Reading substitutions in a nanobody against ribosomal protein bL17

The target, large ribosomal subunit protein bL17 from Actinomycetota: MVIPKKGRRFGGSSSKQKAIMRNLVVSLFENGKIKTTLPKAKYLRSFVDKLITMAKKDNLAARRNCIRLLGNTKAVQKLFNKIAPGMYERSSGFTRIVKYKNRSGDGAELVIMELLVK

The starting binder, a nanobody (VHH): QVQLQESGGGLVQAGGSLRLSCAASGTTFSINSMGWYRQAPGKERELVAGIYSSGTTFYADSVKSRFTISRDNAKNTVYLQMNSLKPEDTAVYYCAAKLSPNLRRPYWGQGTQVTVSS

Predicted complex (target, then binder):
Amino acid sequence: MVIPKKGRRFGGSSSKQKAIMRNLVVSLFENGKIKTTLPKAKYLRSFVDKLITMAKKDNLAARRNCIRLLGNTKAVQKLFNKIAPGMYERSSGFTRIVKYKNRSGDGAELVIMELLVK
Amino acid sequence: QVQLQESGGGLVQAGGSLRLSCAASGTTFSINSMGWYRQAPGKERELVAGIYSSGTTFYADSVKSRFTISRDNAKNTVYLQMNSLKPEDTAVYYCAAKLSPNLRRPYWGQGTQVTVSS
Repeated sequence: MVIPKKGRRFGGSSSKQKAIMRNLVVSLFENGKIKTTLPKAKYLRSFVDKLITMAKKDNLAARRNCIRLLGNTKAVQKLFNKIAPGMYERSSGFTRIVKYKNRSGDGAELVIMELLVK
Repeated sequence: QVQLQESGGGLVQAGGSLRLSCAASGTTFSINSMGWYRQAPGKERELVAGIYSSGTTFYADSVKSRFTISRDNAKNTVYLQMNSLKPEDTAVYYCAAKLSPNLRRPYWGQGTQVTVSS
């Protein structure tokens, strides 16, 4: 999935926003959880849900699409070989977002976003 | 409508082996995944093993290294090789098929009894 035409944008250009999103998703898949702002976590959830759904199809086209979207073959391998199978019985709700604290200065709500992998 | 026919169940002594088969018919659509569930008396049905159309497999922890799932896509058939059987493996084994990755209710077979005597 690419950056939606409608909704919240983060950072500057469309290319920078895609890079920010990619890096956060790669980190989520590698570590199982990330710390980020609530707006970023909400934005990422739909993208992550689509990636996991594609990985559950587990065909060549889905793998190519995930590689194109993430730009990280190792993360895609983990998504297809570990994460999606670990969520085989889940039909939705692949992530949890939990309030962590508020950032000083601007007061941004910081959250932990976690994969619900068994 | 998808129909699933299991075979290969029976009575076996602990330490023995059985091979279950499940053939799917009645669909022109590709089957996204097939798998095996089991239900012991008084317990909930639980996932044992699954396989995607790509060949990627996954297993419940209780059967890892003892059970092997495989498939023949040309025949729409999935197999479960069960080795080193224990009395705790006694259950009705059900074949399941999902036509799509997030299908909440898979298609079910009628089940085949596996009984492991001590």

The site on the target combines helix residues K56, K57, L60, F80, N81 and P85 with loop residues D58, N59, Y88, E89, S91 and S92. Both chains are numbered sequentially, without an antibody numbering scheme. All structures and binding effects here are model predictions, and experiments might show something different. Each candidate is built on the running best, initially the starting binder, and compared with it.

1. Binder N32, in CDR1, hydrogen-bonds to the backbone of target K56, while binder F58, in CDR2, rests against target P85 and Y88. Would you expect N32E/F58R to destabilise the complex? Result: Yes, it is predicted to be far less stable. No reliable pose emerges. Charges replace a neutral amide and an aromatic ring, and either could be responsible.

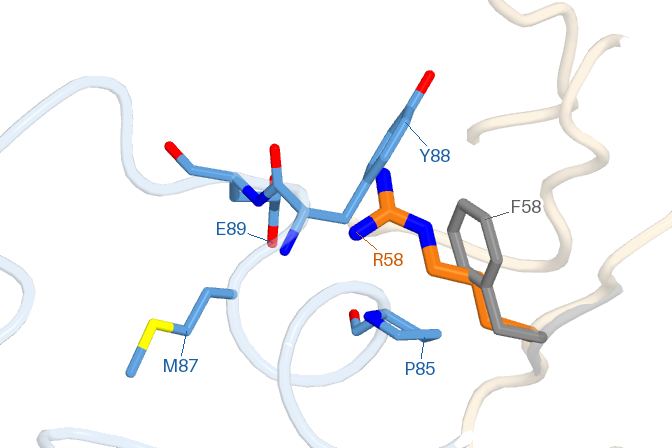
F58R overlaid on the earlier pose near target P85, Y88 and E89, with the old side chain gray, the new one orange and target residues blue. The close-ups each come from a single predicted structure, whose polar contacts are dashed; the text goes by what most predictions agree on, which may be fewer bonds.

2. In CDR2, binder Y52 lies against target K56, D58 and Y88, and binder S53 grazes target K57. Keep, cut or indifferent on Y52R/S53V? Result: Cut; predicted binding worsens sharply. The binder cannot be placed with confidence. Arginine could in principle pair with target D58, but may be repelled by nearby K56; the valine's share is unknown.

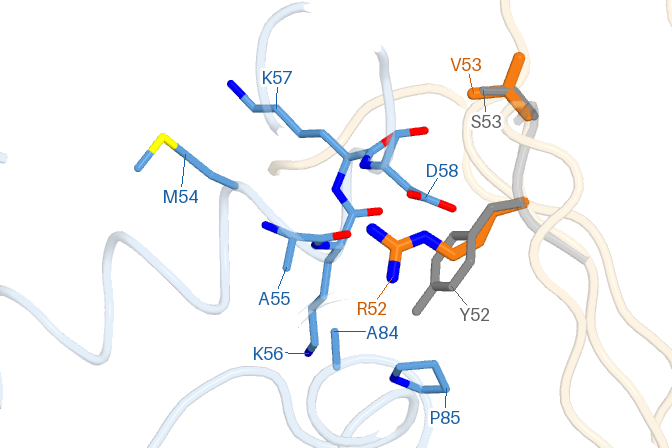
Y52R/S53V overlaid on the earlier pose near target K56, K57 and D58.

3. Binder P101, in CDR3, leans on target K56 and K57. Does the P101E variant bind less well than the running best? Result: No, it is predicted to bind better, and becomes the running best. E101 makes no lasting target contact. Binder R104 now meets target S91, while binder Y52 leaves K56, S54 stops nestling against D58 and T56 loses its hydrogen bond to D58. Removing the rigid proline may let the loop settle differently; no salt bridge accounts for the gain.

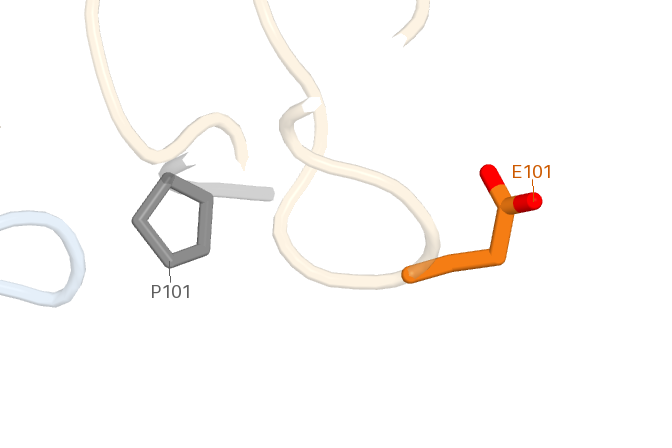
P101E with the old binder overlaid on the new pose, where no target residue is close enough to draw.

4. Binder S33, in CDR1, touches and hydrogen-bonds to target Y88. In CDR3, K98 lies against Y88 and bonds to its backbone, and L103 contacts target K56 and K57. Is S33D/K98R/L103V likely to destabilise the complex? Result: Yes, predicted stability falls. D33 preserves the serine's contacts, and the backbone of binder M34 gains a bond to Y88. R98 keeps the backbone bond but loses its packing and sits near the like charge of K56, while V103 reaches only K57. Looser packing may contribute, though no single substitution can be blamed.

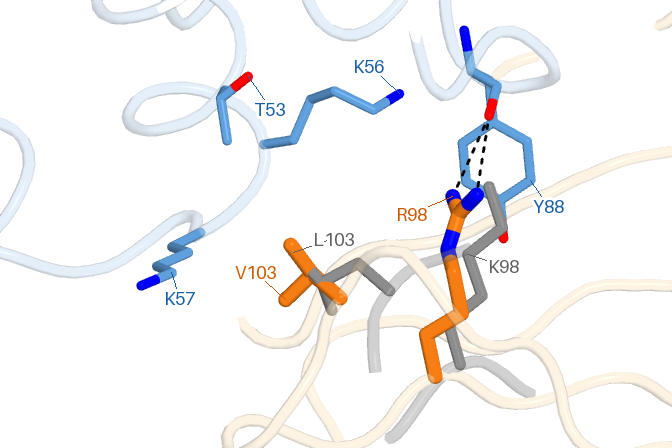
K98R/L103V beside target T53, K56, K57 and Y88.

5. Binder S33 holds target Y88 through a hydrogen bond and close contact. What is your call on S33N: keep, cut or indifferent? Result: Cut; modelled binding weakens. N33 still engages Y88 the same way, the backbone of binder M34 bonds to Y88, and binder F58 reaches target K118. However, binder K98 loses its hold on Y88, and binder Y37 comes away from target E89. The larger side chain probably disturbs its neighbours.

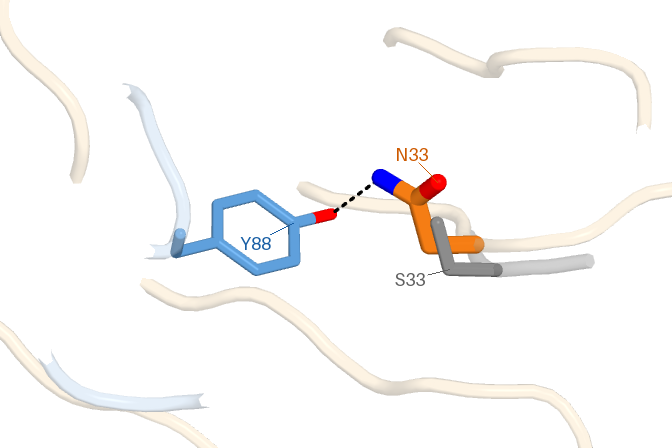
S33N beside target Y88.

6. Binder N32 bonds to the backbone of target K56 and K57, and binder S33 to target Y88. Does N32I/S33Y bind less well than the running best? Result: Yes, far less well in the prediction, with no dependable pose. Isoleucine has no side-chain hydrogen-bond donor, and tyrosine may crowd the serine's space. Either could disrupt CDR1.

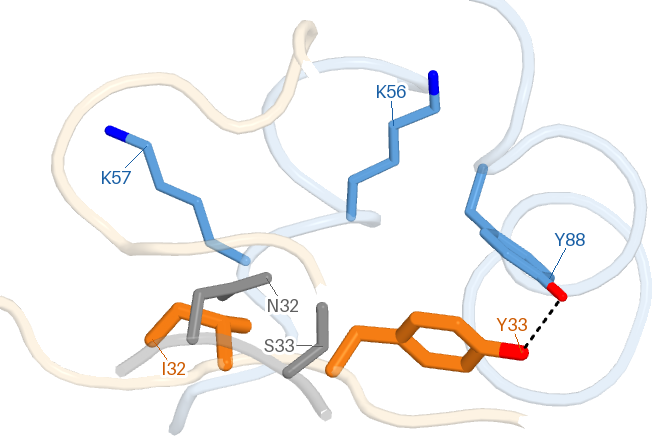
N32I/S33Y with target K56, K57 and Y88.

7. The ring of binder F58 sits against target P85 and Y88. Would you expect F58Y to destabilise the complex? Result: Yes, predicted stability drops steeply, and the binder finds no convincing placement. The only addition is a hydroxyl, which suggests that this patch has little tolerance for extra length or polarity.

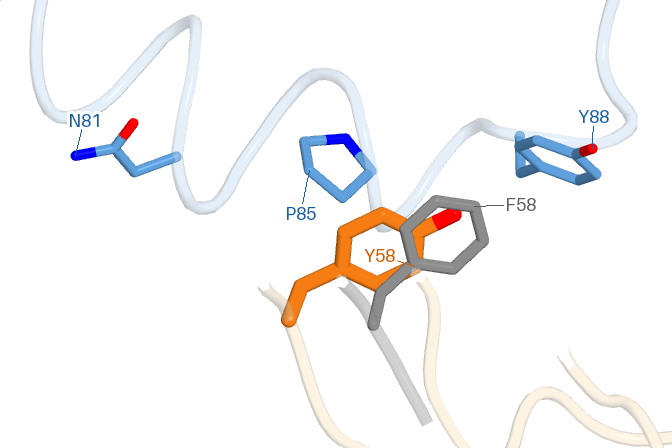
F58Y with target N81, P85 and Y88.

8. Binder M34, in CDR1, only brushes target Y88; S54, in CDR2, hydrogen-bonds to target D58; and E101 has no stable contact. Keep, cut or indifferent on M34T/S54L/E101S? Result: Keep; predicted binding improves, and this becomes the running best. L54 lies against target D58 and N59, while T34 and S101 stay peripheral. Binder T56 regains its bond to D58, and the backbone of binder S100 bonds to target K57. Leucine's broader contact is a plausible contributor, but is not tested alone. Evidently the glutamate at 101 is dispensable in this combination.

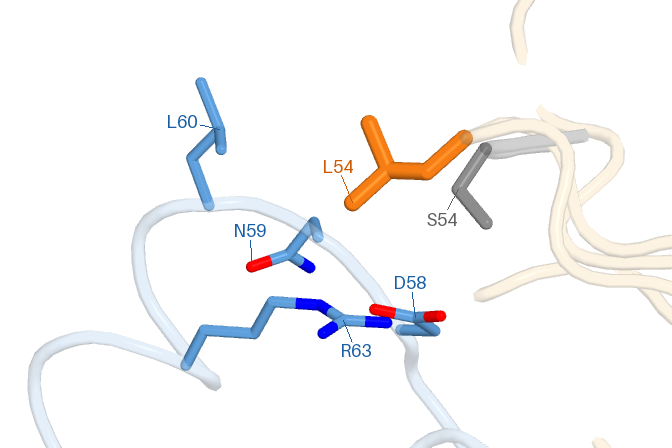
S54L beside target D58, N59, L60 and R63.

9. Binder N32 bonds to the backbone of target K56 and touches K57, and binder F58 covers target P85 and Y88. Does N32D/F58L bind less well than the running best? Result: Yes, it is expected to bind much less well. D32 still touches K57 but loses the hydrogen bond, as fits a carboxylate that cannot donate one. L58 keeps the same partners, though perhaps with a poorer fit than a flat ring.

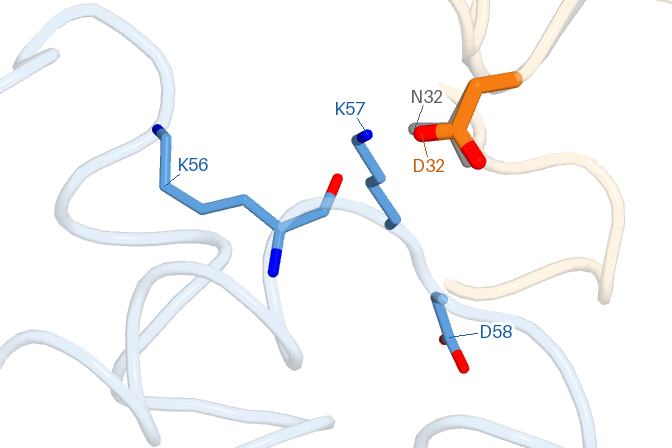
N32D beside target K56, K57 and D58.

10. Binder T56, in CDR2, hydrogen-bonds to target D58 and R63. Should T56V destabilise the complex? Result: Yes, the computed complex is far less stable, with no trustworthy pose. Valine has nearly the same shape but a methyl in place of the hydroxyl, so polarity probably matters here. The D58 bond alone may not explain this, since candidate 3 improves while losing it.

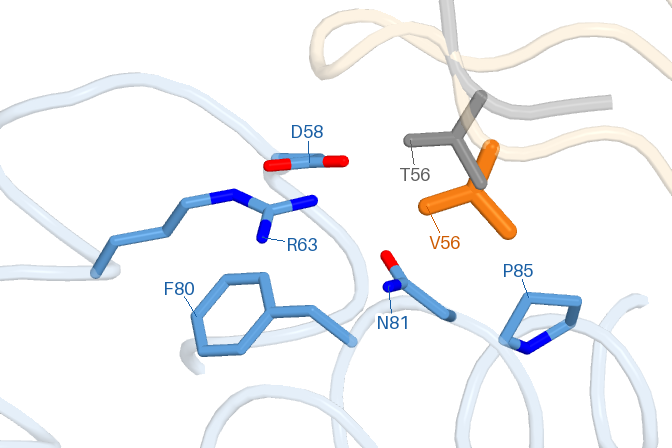
T56V overlaid on the earlier pose near target D58, R63 and N81.

11. Binder N32 bonds to the backbone of target K56, and binder L103 rests on K56 and K57. Your call on N32D/L103V: keep, cut or indifferent? Result: Cut; predicted binding is much weaker. Both new residues touch K57 but let go of K56. Binder Y52 gains contact with K56 and binder S53 bonds to the backbone of target D58, without making up the loss. N32D is shared with candidate 9, which casts suspicion on it without isolating it.

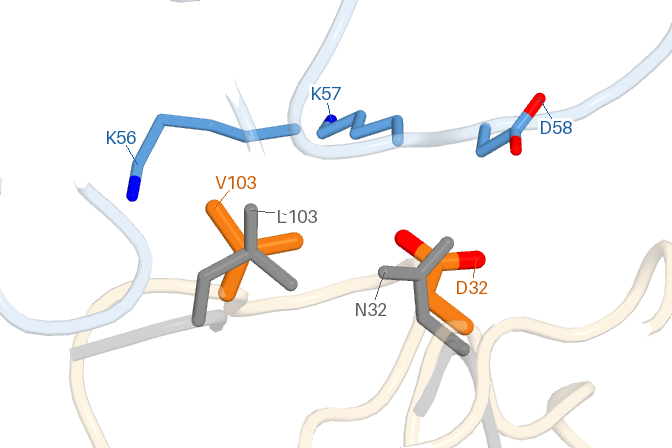
N32D/L103V beside target K56, K57 and D58.

12. Binder Y52 contacts target D58, P85 and Y88, F58 shares P85 and Y88, and L103 meets target K56 and K57. Does Y52L/F58L/L103W bind less well than the running best? Result: Yes, far less well by prediction. L52 loses P85, L58 keeps its partners, and W103 extends to target T53. Binder S53 and L54 gain contacts with D58, and L54 with R63, but the bonds from binder T56 to D58 and S100 to K57 disappear. Removing both rings may leave P85 and Y88 poorly covered, or the tryptophan may shift CDR3.

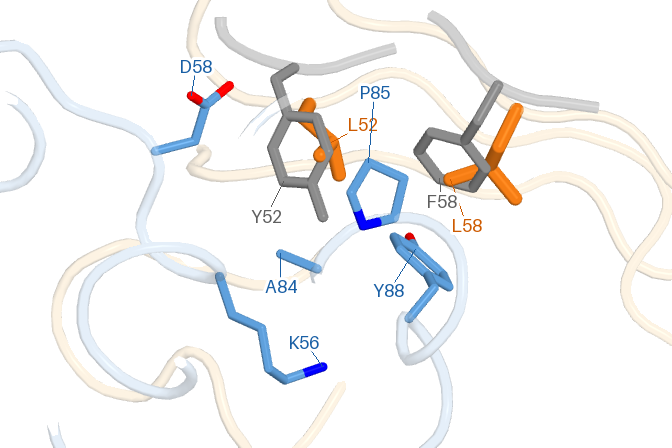
Y52L/F58L beside target D58, P85 and Y88.

13. Binder F58 lies on target P85 and Y88, L103 on K56 and K57, and R104, in CDR3, touches S91 and bonds to its backbone. Would you expect F58M/L103W/R104N to destabilise the complex? Result: Yes, a large loss of stability is predicted. M58 keeps the ring's partners, W103 trades K57 for S91, and N104 bonds to S91 with less packing. Binder Y52 picks up K56, and S100 loses its bond to K57. The cause is unresolved, although every candidate so far that replaces F58 fares badly.

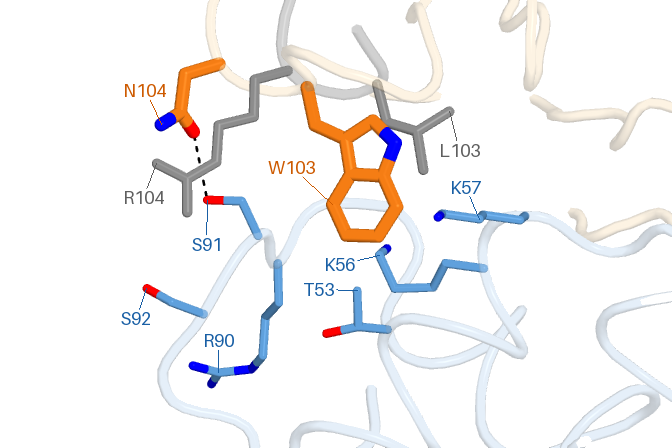
L103W/R104N beside target K56, K57 and S91.

14. Binder Y52 spans target D58, P85 and Y88. Binder K98 touches Y88, bonds to its backbone and forms a salt bridge with target E89. Keep, cut or indifferent on Y52E/K98I? Result: Cut; modelled binding is far worse, and no credible pose remains. Glutamate would place a negative charge near D58, and isoleucine cannot supply lysine's polar interactions. Either is a plausible cause.

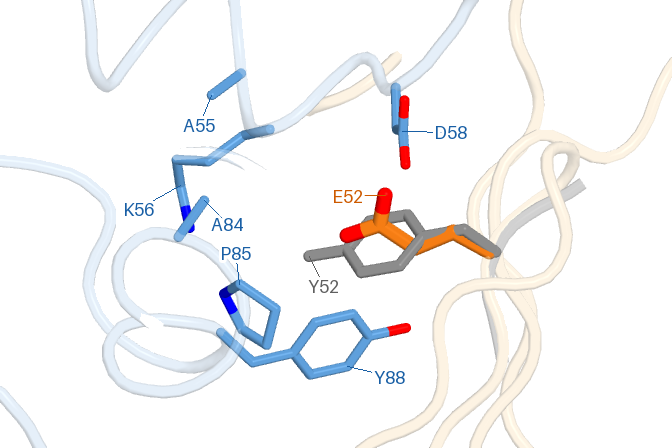
Y52E overlaid on the earlier pose near target D58, P85 and Y88.

15. Binder S33 hydrogen-bonds to target Y88, and binder L103 contacts target K56 and K57. Does S33P/L103V bind less well than the running best? Result: Yes, predicted binding is much poorer and the pose is uncertain. Proline removes the hydroxyl and constrains the CDR1 backbone, which may dislodge Y88, though the shorter valine could also contribute.

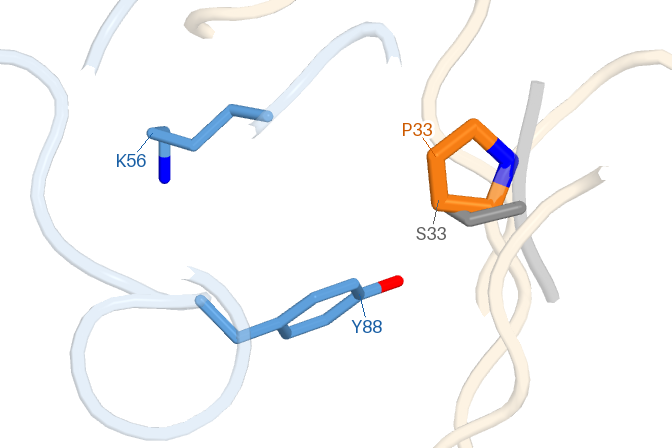
S33P with target K56 and Y88.

16. Binder Y52 sits against target D58, P85 and Y88, while binder S53 scarcely reaches D58. Would you expect Y52L/S53N to destabilise the complex? Result: No, it is predicted to be stabilised, and becomes the running best. L52 keeps the tyrosine's partners. N53 fits against D58 and hydrogen-bonds with it, involving the backbone of each residue, and the backbone of binder L54 also bonds to D58. Binder N32 switches its bond from K56 to K57, Y37 releases E89, and K98 approaches the like charge of K56. The closer grip on D58 may outweigh these costs, but neither substitution is isolated. Compared with candidate 12, this suggests that the effect of Y52L depends on what accompanies it.

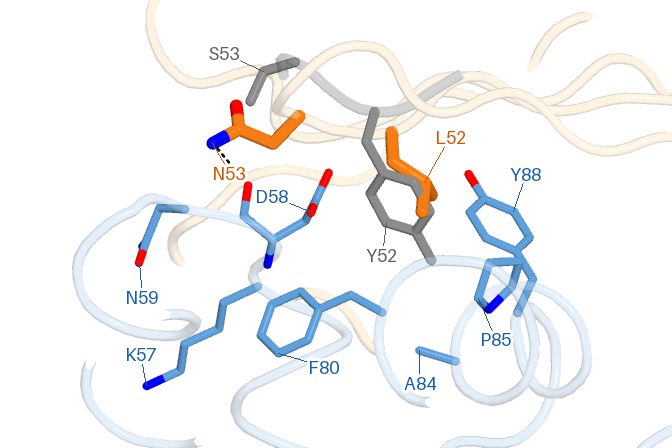
Y52L/S53N beside target D58, N59, P85 and Y88.

The overall best is candidate 16, which carries M34T/Y52L/S53N/S54L/P101S relative to the start. Its predicted binding is far better than the starting binder's, and its modelled interface is confident.

Final binder: QVQLQESGGGLVQAGGSLRLSCAASGTTFSINSTGWYRQAPGKERELVAGILNLGTTFYADSVKSRFTISRDNAKNTVYLQMNSLKPEDTAVYYCAAKLSSNLRRPYWGQGTQVTVSS

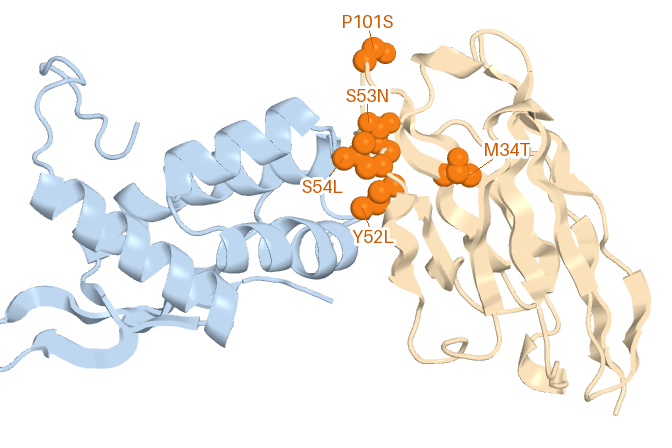
The whole final complex, with the target pale blue, the binder pale orange and side chains that differ from the start as orange spheres.

The predictions favor a binder that surrounds target Y88 and grips target D58. Around Y88 and P85, they favor a small serine at binder position 33, phenylalanine at 58, an uncharged, hydrophobic side chain at 52 and lysine at 98, supported by framework L47. Around D58, they favor asparagine at 53 and leucine at 54, both also bonding through their backbones, with the polar threonine retained at 56. Binder N32 supplies a neutral donor for the target backbone at K56 or K57, L103 contacts K57, and R104 holds S91. Position 101 appears to do better without proline and needs no steady contact.

The clearest things to avoid, each tested alone, are asparagine at 33, tyrosine at 58 and valine at 56. Charges at 32 or 52, other replacements at 33, 58, 98 or 104, and resizing L103 also accompany predicted losses, but only in combinations, so their individual costs remain uncertain.